Reviewing a nanobody interface with CysO

A loop aspartate stands out among the prolines, leucines, isoleucines and phenylalanines at this site on the target, the bacterial sulfur carrier protein CysO. All structures and binding changes described here are computed, not measured.

Target sequence: MPRVFIPPLLQRFTSGEDFVEIEGSTVREVVQNLEVEYPGIRDRICQEDRINPGIAVAVDGQISNEGMRRKVGPDSELQFIPAIGGG

Starting nanobody: QLQLQESGPGLVKPSETLSLTCTVSGGSVSDRYAAWGWIRQPPGKGLEWIGHIYNGRRAYYNPSLENRVTISVDTSKNQFSLKLSSVTAADTAVYYCARQSEEEMFSGGPPVRGQGTLVTVSS

A model of the two together, with the target as the first chain:
């Protein structure tokens, strides 16, 4: 199962958990399954099937602009982090 | 105005520890709703997230680096820092410090970022 790090800014949705395991083979699937487990969290992460511009997605430590289509492996670590270097 | 400035050696020898400091002015590193982070861009390559820290307590690291990286906060100096141990030539990059508040992160506002500093790992 992918491991998803939840920043403190979103931990109110996960009852304070900073690390959760969520099934999915794409970022879209992981976000959808996060919403099932933690209602309300998806609206903070994305709008209309797009990641919010203030959030960068890192999979196994690599930031990309693939967005929701980005593949996630069964042992991958997924991070929703500040879009610090995004541009 | 919130400003971030990276400082530290631009040249580090292989196997040594890369150490950078980010000095914050116009804001406080103790802000519990802001993420203080480090990213890097190796020459000709994409951006790589290194890690970030919240409220001066919990740090989150890129899994590929986590056994070599430490991010810490010095509230008395209003600074946060990066240490990356056992460097190789693959760690040569432009390093940036950055801050993003909860309001900016969710509203799509831009993060505040330093100018960046080139660190070269070379004999």
């Amino acid at each position: 199962m992918p491991r998803v790090f939840i920043p403190p800014l979103l931990q109110r949705f996960t009852s304070g958990e900073d690390f959760v395991e969520i099934e999915g083979s794409t970022v879209r699937e992981v976000v959808q399954n996060l919403e099932v487990e933690y209602p309300g969290i998806r609206d903070r992460i994305c709008q209309e099937d797009r990641i919010n511009p203030g959030i960068a997605v890192a999979v196994d430590g690599q930031i990309s602009n693939e967005g929701m289509r980005r593949k996630v492996g069964p042992d991958s670590e997924l991070q929703f982090i500040p879009a610090i270097g995004g541009g | 105005q919130l400003q971030l400035q990276e400082s530290g050696p631009g040249l580090v020898k292989p196997s040594e520890t890369l150490s950078l400091t980010c000095t914050v002015s116009g804001g406080s590193v103790s802000d519990r709703y802001a993420a203080w982070g480090w990213i890097r861009q190796p020459p000709g390559k994409g951006l790589e997230w290194i890690g970030h820290i919240y409220n001066g307590r919990r740090a989150y690291y890129n899994p590929s680096l986590e056994n070599r990286v430490t991010i810490s906060v010095d509230t008395s100096k209003n600074q946060f820092s990066l240490k990356l141990s056992s460097v190789t030539a693959a760690d040569t990059a432009v390093y940036y410090c950055a801050r993003q508040s909860e309001e900016e992160m969710f509203s799509g506002g831009p993060p505040v970022r330093g100018q960046g500093t080139l660190v070269t790992v070379s004999s």

Numbering is sequential along each chain and follows no antibody scheme. At the start, the binder's CDR2 meets target Phe5, Pro8, Leu9, Asp18 and Ile81. Its CDR3 covers a patch that includes target Leu9, Leu10 and Ile55, while its framework lies against target Ile63, Gln79, Ile81 and Ile84. Every substitution is made in the binder, and each mutant is compared with its parent, the best design so far.

The first mutant changes tyrosine 33 to histidine, tyrosine 60 to phenylalanine and glycine 108 to lysine. Predicted engagement of the target is about the same, and the parent stays. His33 gives up the tyrosine's contact with target Leu9. Phe60 still rests on target Phe5 and Asp18 but cannot hydrogen-bond to the aspartate. Gly108 grazes target Pro53 and Gly54, whereas Lys108 finds no lasting partner. The combined result could conceal opposing effects.

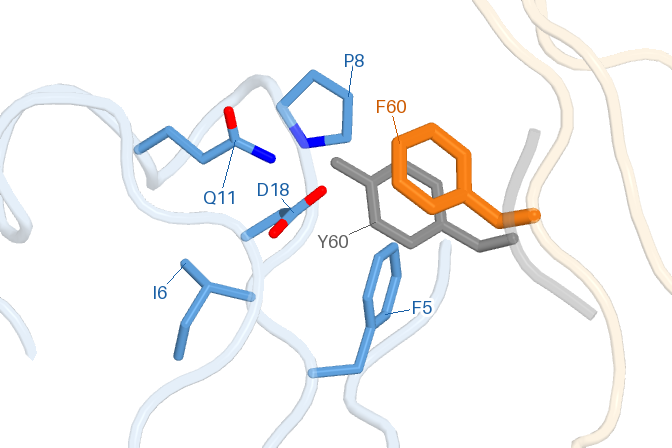
Tyrosine 60 to phenylalanine, with the old side chain gray, the new one orange, and target Phe5, Pro8 and Asp18 blue. Dashes in these pictures mark polar contacts in a single prediction; the description keeps to bonds found in a majority of the models.

Changing tryptophan 36 to serine, arginine 58 to lysine and glutamate 104 to aspartate makes the nanobody bind far better in the model, and this mutant becomes the parent. Position 36 has no stable target contact before or after. Lys58 comes just within reach of target Asp18, and Asp104 skims target Gly54 as the glutamate does. These contacts do not explain so large a gain, and no single substitution can take the credit.

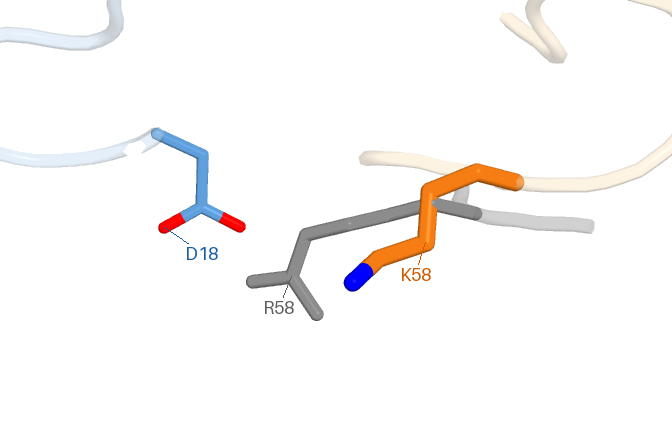
Arginine 58 to lysine, beside target Asp18.

Tyrosine 33 to aspartate is expected to strengthen the complex, and it is carried forward. The tyrosine, in CDR1, lies against target Leu9, while the aspartate has no persistent partner. Binder Glu102 also leaves target Pro8, and binder Arg113 leaves target Ile84. These losses do not account for the gain, but they suggest that the ring is dispensable here.

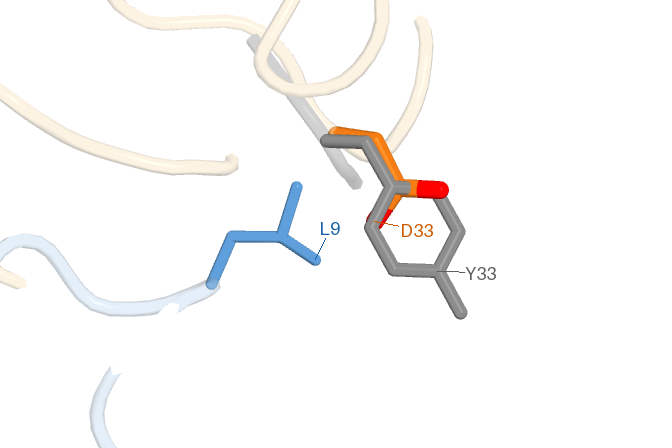
Tyrosine 33 to aspartate, near target Leu9.

Relative to the parent, tyrosine 60 to valine gives a poorer predicted binder and is set aside. In the parent, this CDR2 tyrosine lies against target Phe5, Asp18 and Phe19 and hydrogen-bonds to Asp18. Valine retains only Phe5, although binder Glu102 regains target Pro8. A short, nonpolar side chain probably cannot serve both the aromatic patch and the carboxylate.

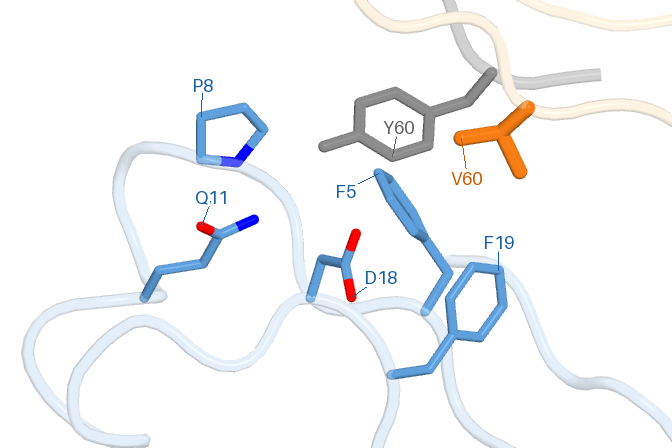
Tyrosine 60 to valine, with target Phe5, Asp18 and Phe19.

With methionine 105 to serine, modelled engagement falls sharply, and the parent stands. This CDR3 methionine fits among target Pro7, Ile55, Ile81 and Pro82. Serine trades that packing for a backbone-to-backbone hydrogen bond with target Gly54, and elsewhere binder Pro111 loses target Gly85. The new bond seems a poor exchange for burying a long, flexible side chain against nonpolar surface.

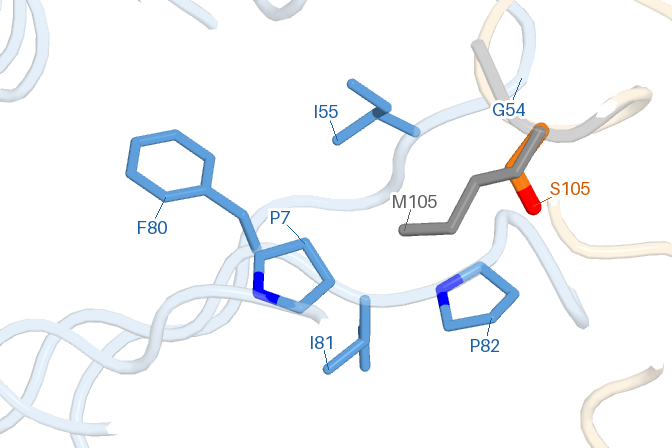
Methionine 105 to serine, among target Pro7, Gly54, Ile55, Ile81 and Pro82.

Tyrosine 54 to arginine is predicted to make the nanobody bind far worse and is not kept. The CDR2 tyrosine spans target Phe5 and Pro8, but arginine holds only Pro8. Binder Tyr60, Met105 and Phe106 also lose some packing, while binder Lys58 gains a salt bridge to target Asp18. A flat ring probably suits this phenylalanine and proline surface better than a flexible, charged chain.

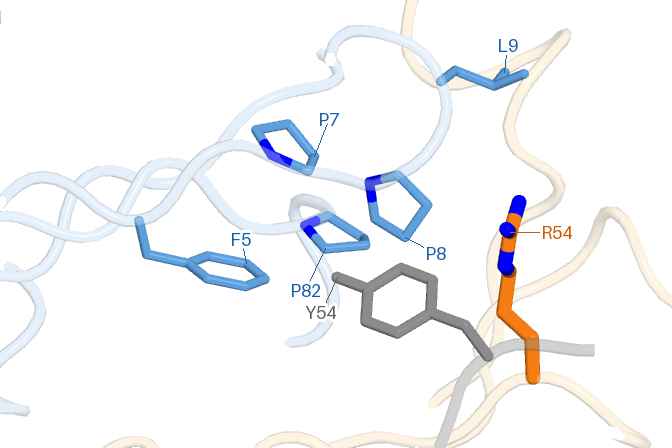
Tyrosine 54 to arginine, with target Phe5, Pro7 and Pro8.

Tyrosine 60 to tryptophan is expected to weaken the complex greatly, so tyrosine stays. Tryptophan only brushes target Asp18, losing the hydrogen bond and the packing against target Phe5 and Phe19. New contacts elsewhere, including binder His52 on target Ile81, do not compensate. The larger ring apparently cannot sit where the tyrosine does.

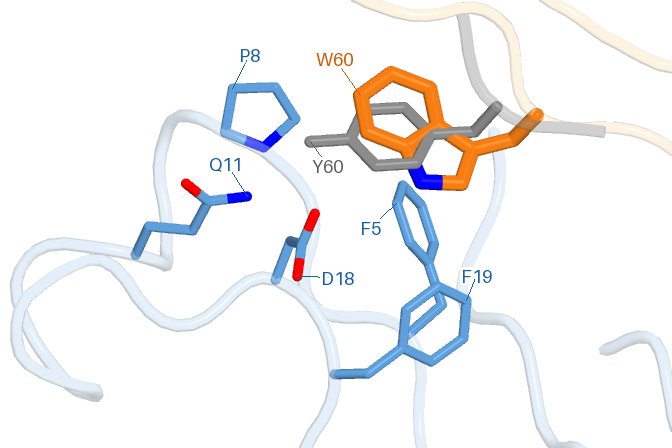
Tyrosine 60 to tryptophan, with target Phe5, Asp18 and Phe19.

Together, tyrosine 54 to methionine, glycine 108 to glutamine and proline 111 to tryptophan give a far poorer predicted binder, and none is retained. In the parent, Tyr54 covers target Phe5 and Pro8, Gly108 grazes target Asn52 and Gly54, and Pro111 lies along target Ala83, Ile84 and Gly85. The mutant cannot be placed reliably on the target, so its contacts are unknown. Added bulk in CDR3 is one possible cause.

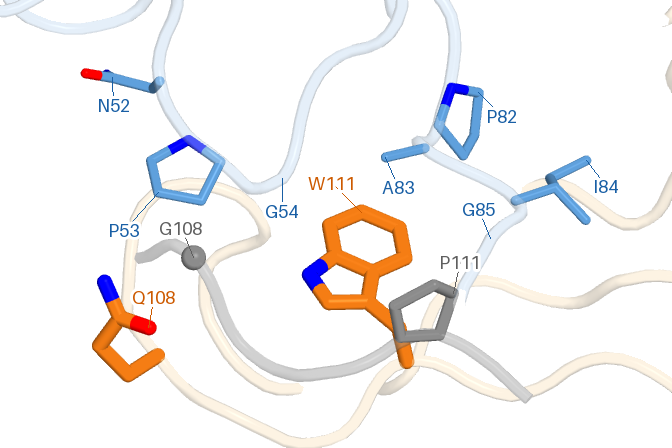
Proline 111 to tryptophan and glycine 108 to glutamine, with target Asn52, Gly54, Ala83, Ile84 and Gly85.

With tyrosine 60 to phenylalanine alone, computed engagement drops steeply, and the parent is unchanged. Removing the hydroxyl removes the hydrogen bond to target Asp18. The ring also loses its packing against target Asp18 and Phe19, keeping only Phe5, so the hydroxyl may help seat it. The same substitution appears in the roughly neutral first mutant, where a different parent or the accompanying substitutions may mask its cost.

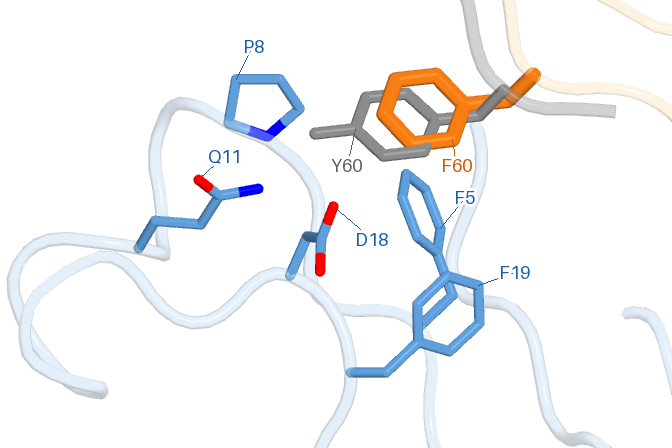
Tyrosine 60 to phenylalanine, with target Phe5, Asp18 and Phe19.

Tyrosine 60 to alanine makes the nanobody bind worse in the model and is dropped. Alanine touches target Phe5 but loses Phe19 and Asp18, including the hydrogen bond. The penalty is smaller than for phenylalanine, a difference the contacts leave unexplained.

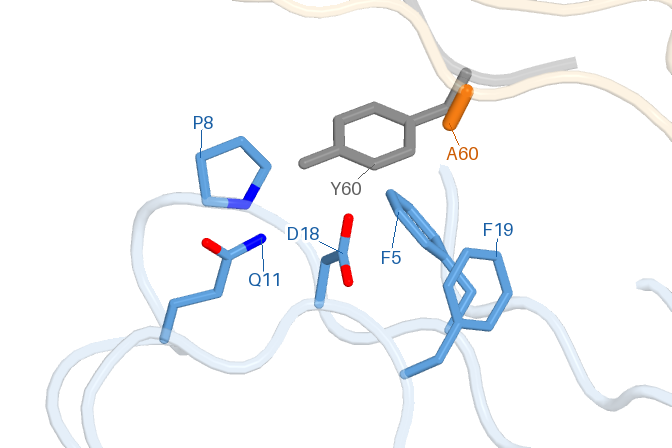
Tyrosine 60 to alanine, with target Phe5, Asp18 and Phe19.

Tyrosine 60 to threonine is expected to weaken the complex severely and is not adopted. Of the tyrosine's target partners, only Phe5 remains, and gains elsewhere, such as binder Arg57 on target Pro8, do not make up for it. Threonine has a hydroxyl, but presumably holds it too close to the backbone to reach target Asp18.

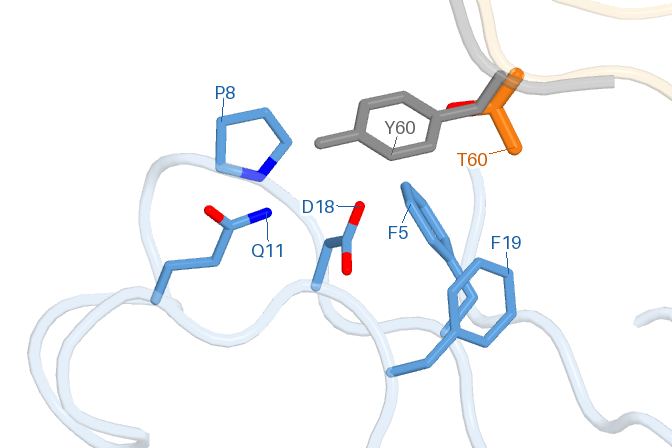
Tyrosine 60 to threonine, with target Phe5, Asp18 and Phe19.

Compared with the parent, histidine 52 to tyrosine yields a much poorer predicted binder, so histidine remains. The CDR2 histidine rests on target Pro82, and tyrosine extends to Pro8 and Ile81 as well. However, binder Tyr60 loses target Phe19, binder Met105 loses target Ile81, and binder Phe106 loses target Pro7. The bigger ring may win its contacts by unseating its neighbours.

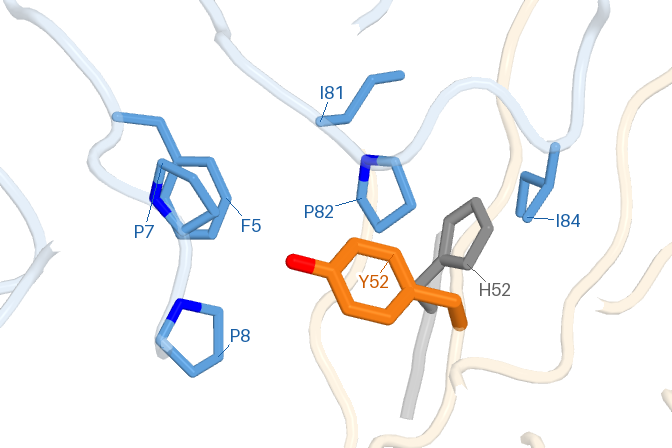
Histidine 52 to tyrosine, with target Pro8, Ile81 and Pro82.

With serine 36 to tryptophan, lysine 58 to leucine and proline 111 to glutamate, predicted engagement falls a long way, and the mutant is discarded. In the parent, Ser36 has no stable target contact, Lys58 brushes target Asp18, and Pro111 follows target Ala83 to Gly85. No trustworthy arrangement emerges for the mutant. A charge against that largely nonpolar stretch, or the return of Trp36, could contribute, but the effects cannot be separated.

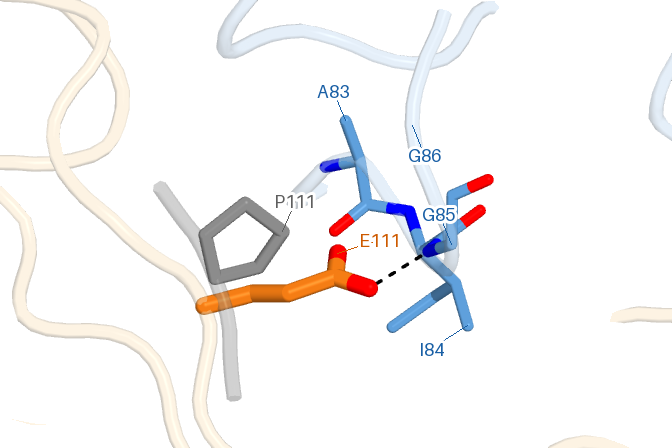
Proline 111 to glutamate, with target Ala83, Ile84, Gly85 and Gly86.

Alanine 59 to threonine is predicted to make the nanobody bind better, and this mutant becomes the parent. Neither residue makes lasting contact with the target. Elsewhere, binder Glu102 picks up target Pro8, and binder Phe106 exchanges target Pro7 for Arg44. The effect looks indirect: a beta-branched residue might steady the CDR2 backbone beside binder Tyr60.

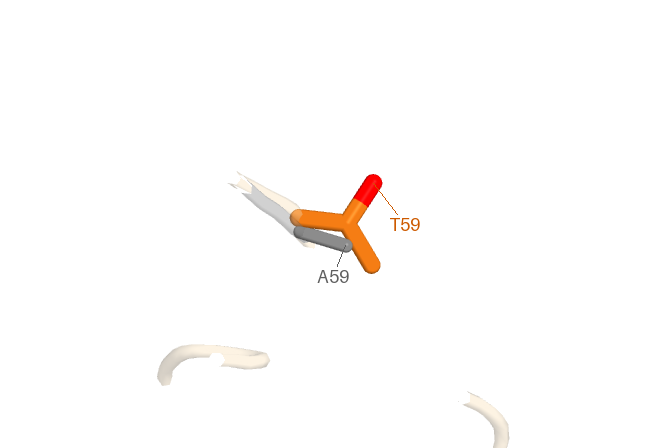
Alanine 59 to threonine, with no target residue close enough to draw.

Serine 107 to threonine is expected to leave the complex about as strong, and serine is kept. The serine has no steady partner, while threonine just reaches target Asn52. Binder Tyr60 gains target Pro8 as binder Glu102 loses it, and binder Phe106 regains target Pro7. This CDR3 position seems peripheral enough to tolerate an extra methyl group.

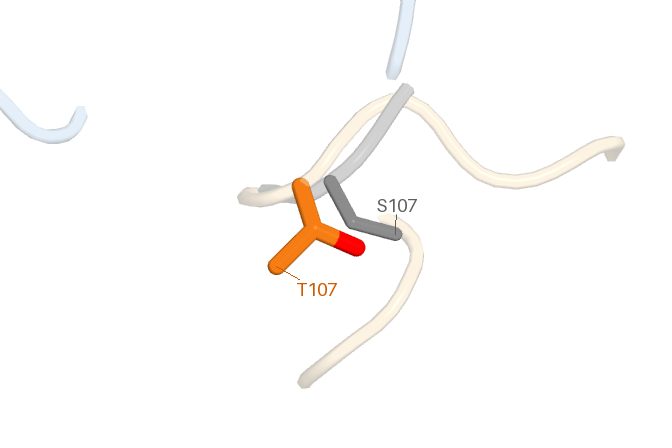
Serine 107 to threonine, with no target residue close enough to draw.

Against the parent, tyrosine 60 to leucine gives a far poorer computed binder and is set aside. Leucine preserves the packing against target Phe5 and Phe19 but loses both the contact and the hydrogen bond with Asp18. Covering the phenylalanines therefore appears insufficient without the polar interaction.

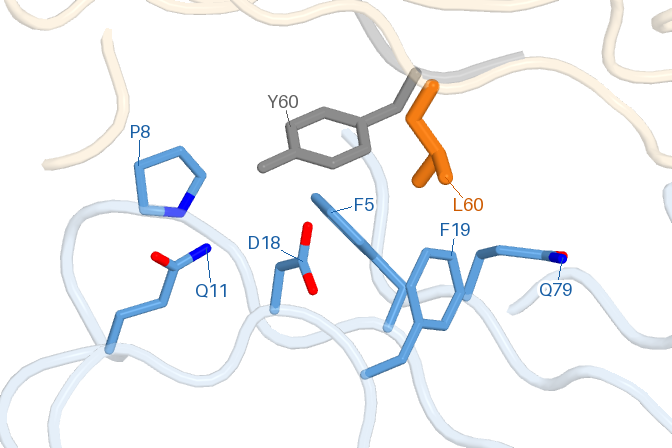
Tyrosine 60 to leucine, with target Phe5, Asp18 and Phe19.

With lysine 58 to phenylalanine, glutamine 100 to arginine and serine 101 to aspartate, modelled engagement declines steeply, and the parent holds. Where Lys58 only skims target Asp18, Phe58 lies against target Phe5, Phe19 and Gln79. Arg100 firms up the glutamine's light contacts with target Gly54, Pro82 and Ala83 and hydrogen-bonds to the Ala83 backbone. Position 101 remains without a steady partner. However, the nanobody shifts on the target, and its Leu47 and Trp49 lose their backbone hydrogen bonds to target Ile63 and Gly61. That loss may outweigh the local gains.

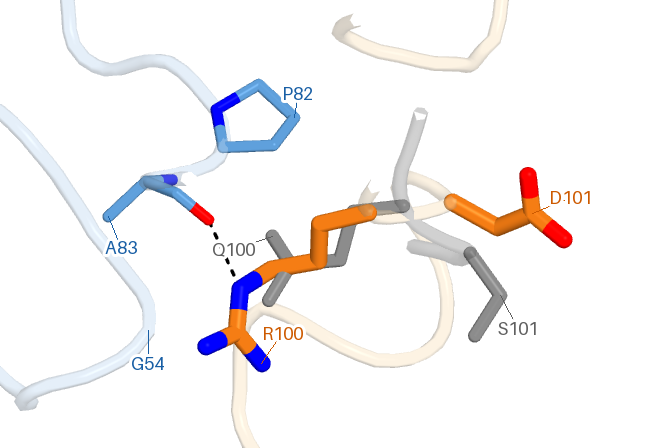
Glutamine 100 to arginine and serine 101 to aspartate, with target Gly54, Pro82 and Ala83.

Combining tyrosine 60 to leucine, methionine 105 to histidine and phenylalanine 106 to methionine makes the nanobody bind far worse in the model, and none is carried forward. Leu60 again loses target Asp18. His105 keeps target Ile55 and hydrogen-bonds to the Gly54 backbone, but leaves Pro7, Ile81 and Pro82. Met106 retains only target Arg44, giving up Leu9, Leu10, Ile55 and a backbone hydrogen bond to Asn52. Leu60 is already very costly alone, so the share due to the CDR3 substitutions is uncertain.

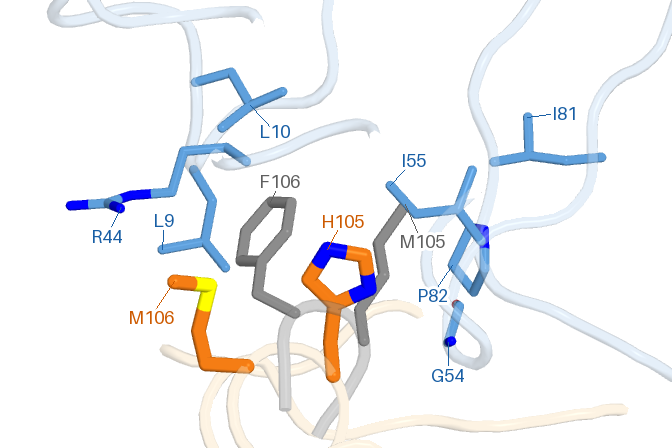
Methionine 105 to histidine and phenylalanine 106 to methionine, with target Leu9, Leu10, Arg44, Gly54 and Ile55.

The best design overall is the mutant that introduces Thr59. It carries tyrosine 33 to aspartate, tryptophan 36 to serine, arginine 58 to lysine, alanine 59 to threonine and glutamate 104 to aspartate. It is predicted to bind far better than the starting nanobody, and its interface is modelled with confidence.

Final sequence: QLQLQESGPGLVKPSETLSLTCTVSGGSVSDRDAASGWIRQPPGKGLEWIGHIYNGRKTYYNPSLENRVTISVDTSKNQFSLKLSSVTAADTAVYYCARQSEEDMFSGGPPVRGQGTLVTVSS

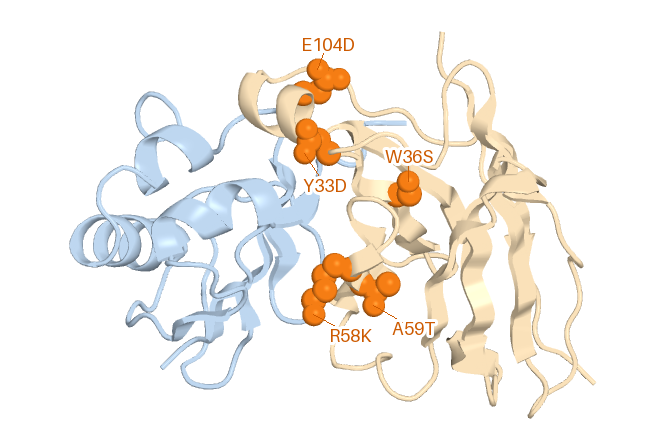
The whole final complex, with the target pale blue, the binder pale orange and the side chains that differ from the start as orange spheres.

The predictions favor a binder that covers CysO's nonpolar surface while hydrogen-bonding to its Asp18. Tyrosine at binder position 60 does both, and every single substitution tried there is worse. The rest of CDR2 appears to prefer an aromatic ring at 54, against target Phe5 and Pro8, and the compact histidine at 52, against target Pro82. In CDR3, the predictions favor a long hydrophobic side chain at 105, among target Pro7, Ile55, Ile81 and Pro82.

The favored design also keeps binder Phe106 on target Leu9, Leu10, Arg44 and Ile55, binder Glu102 on target Pro8 and Leu9, and binder Pro111 along target Ala83 to Gly85. Its framework Leu47 and Trp49 pair with the target backbone at Ile63 and Gly61. None of these binder residues is tested alone, so the case for each is less direct.

The modelled gains come from positions with little or no target contact in the final complex, which makes the edges of the interface the more promising place to vary. The predictions argue against shrinking or charging the central side chains, enlarging the rings at binder positions 52 and 60, and accepting new contacts that displace the existing packing or backbone pairing.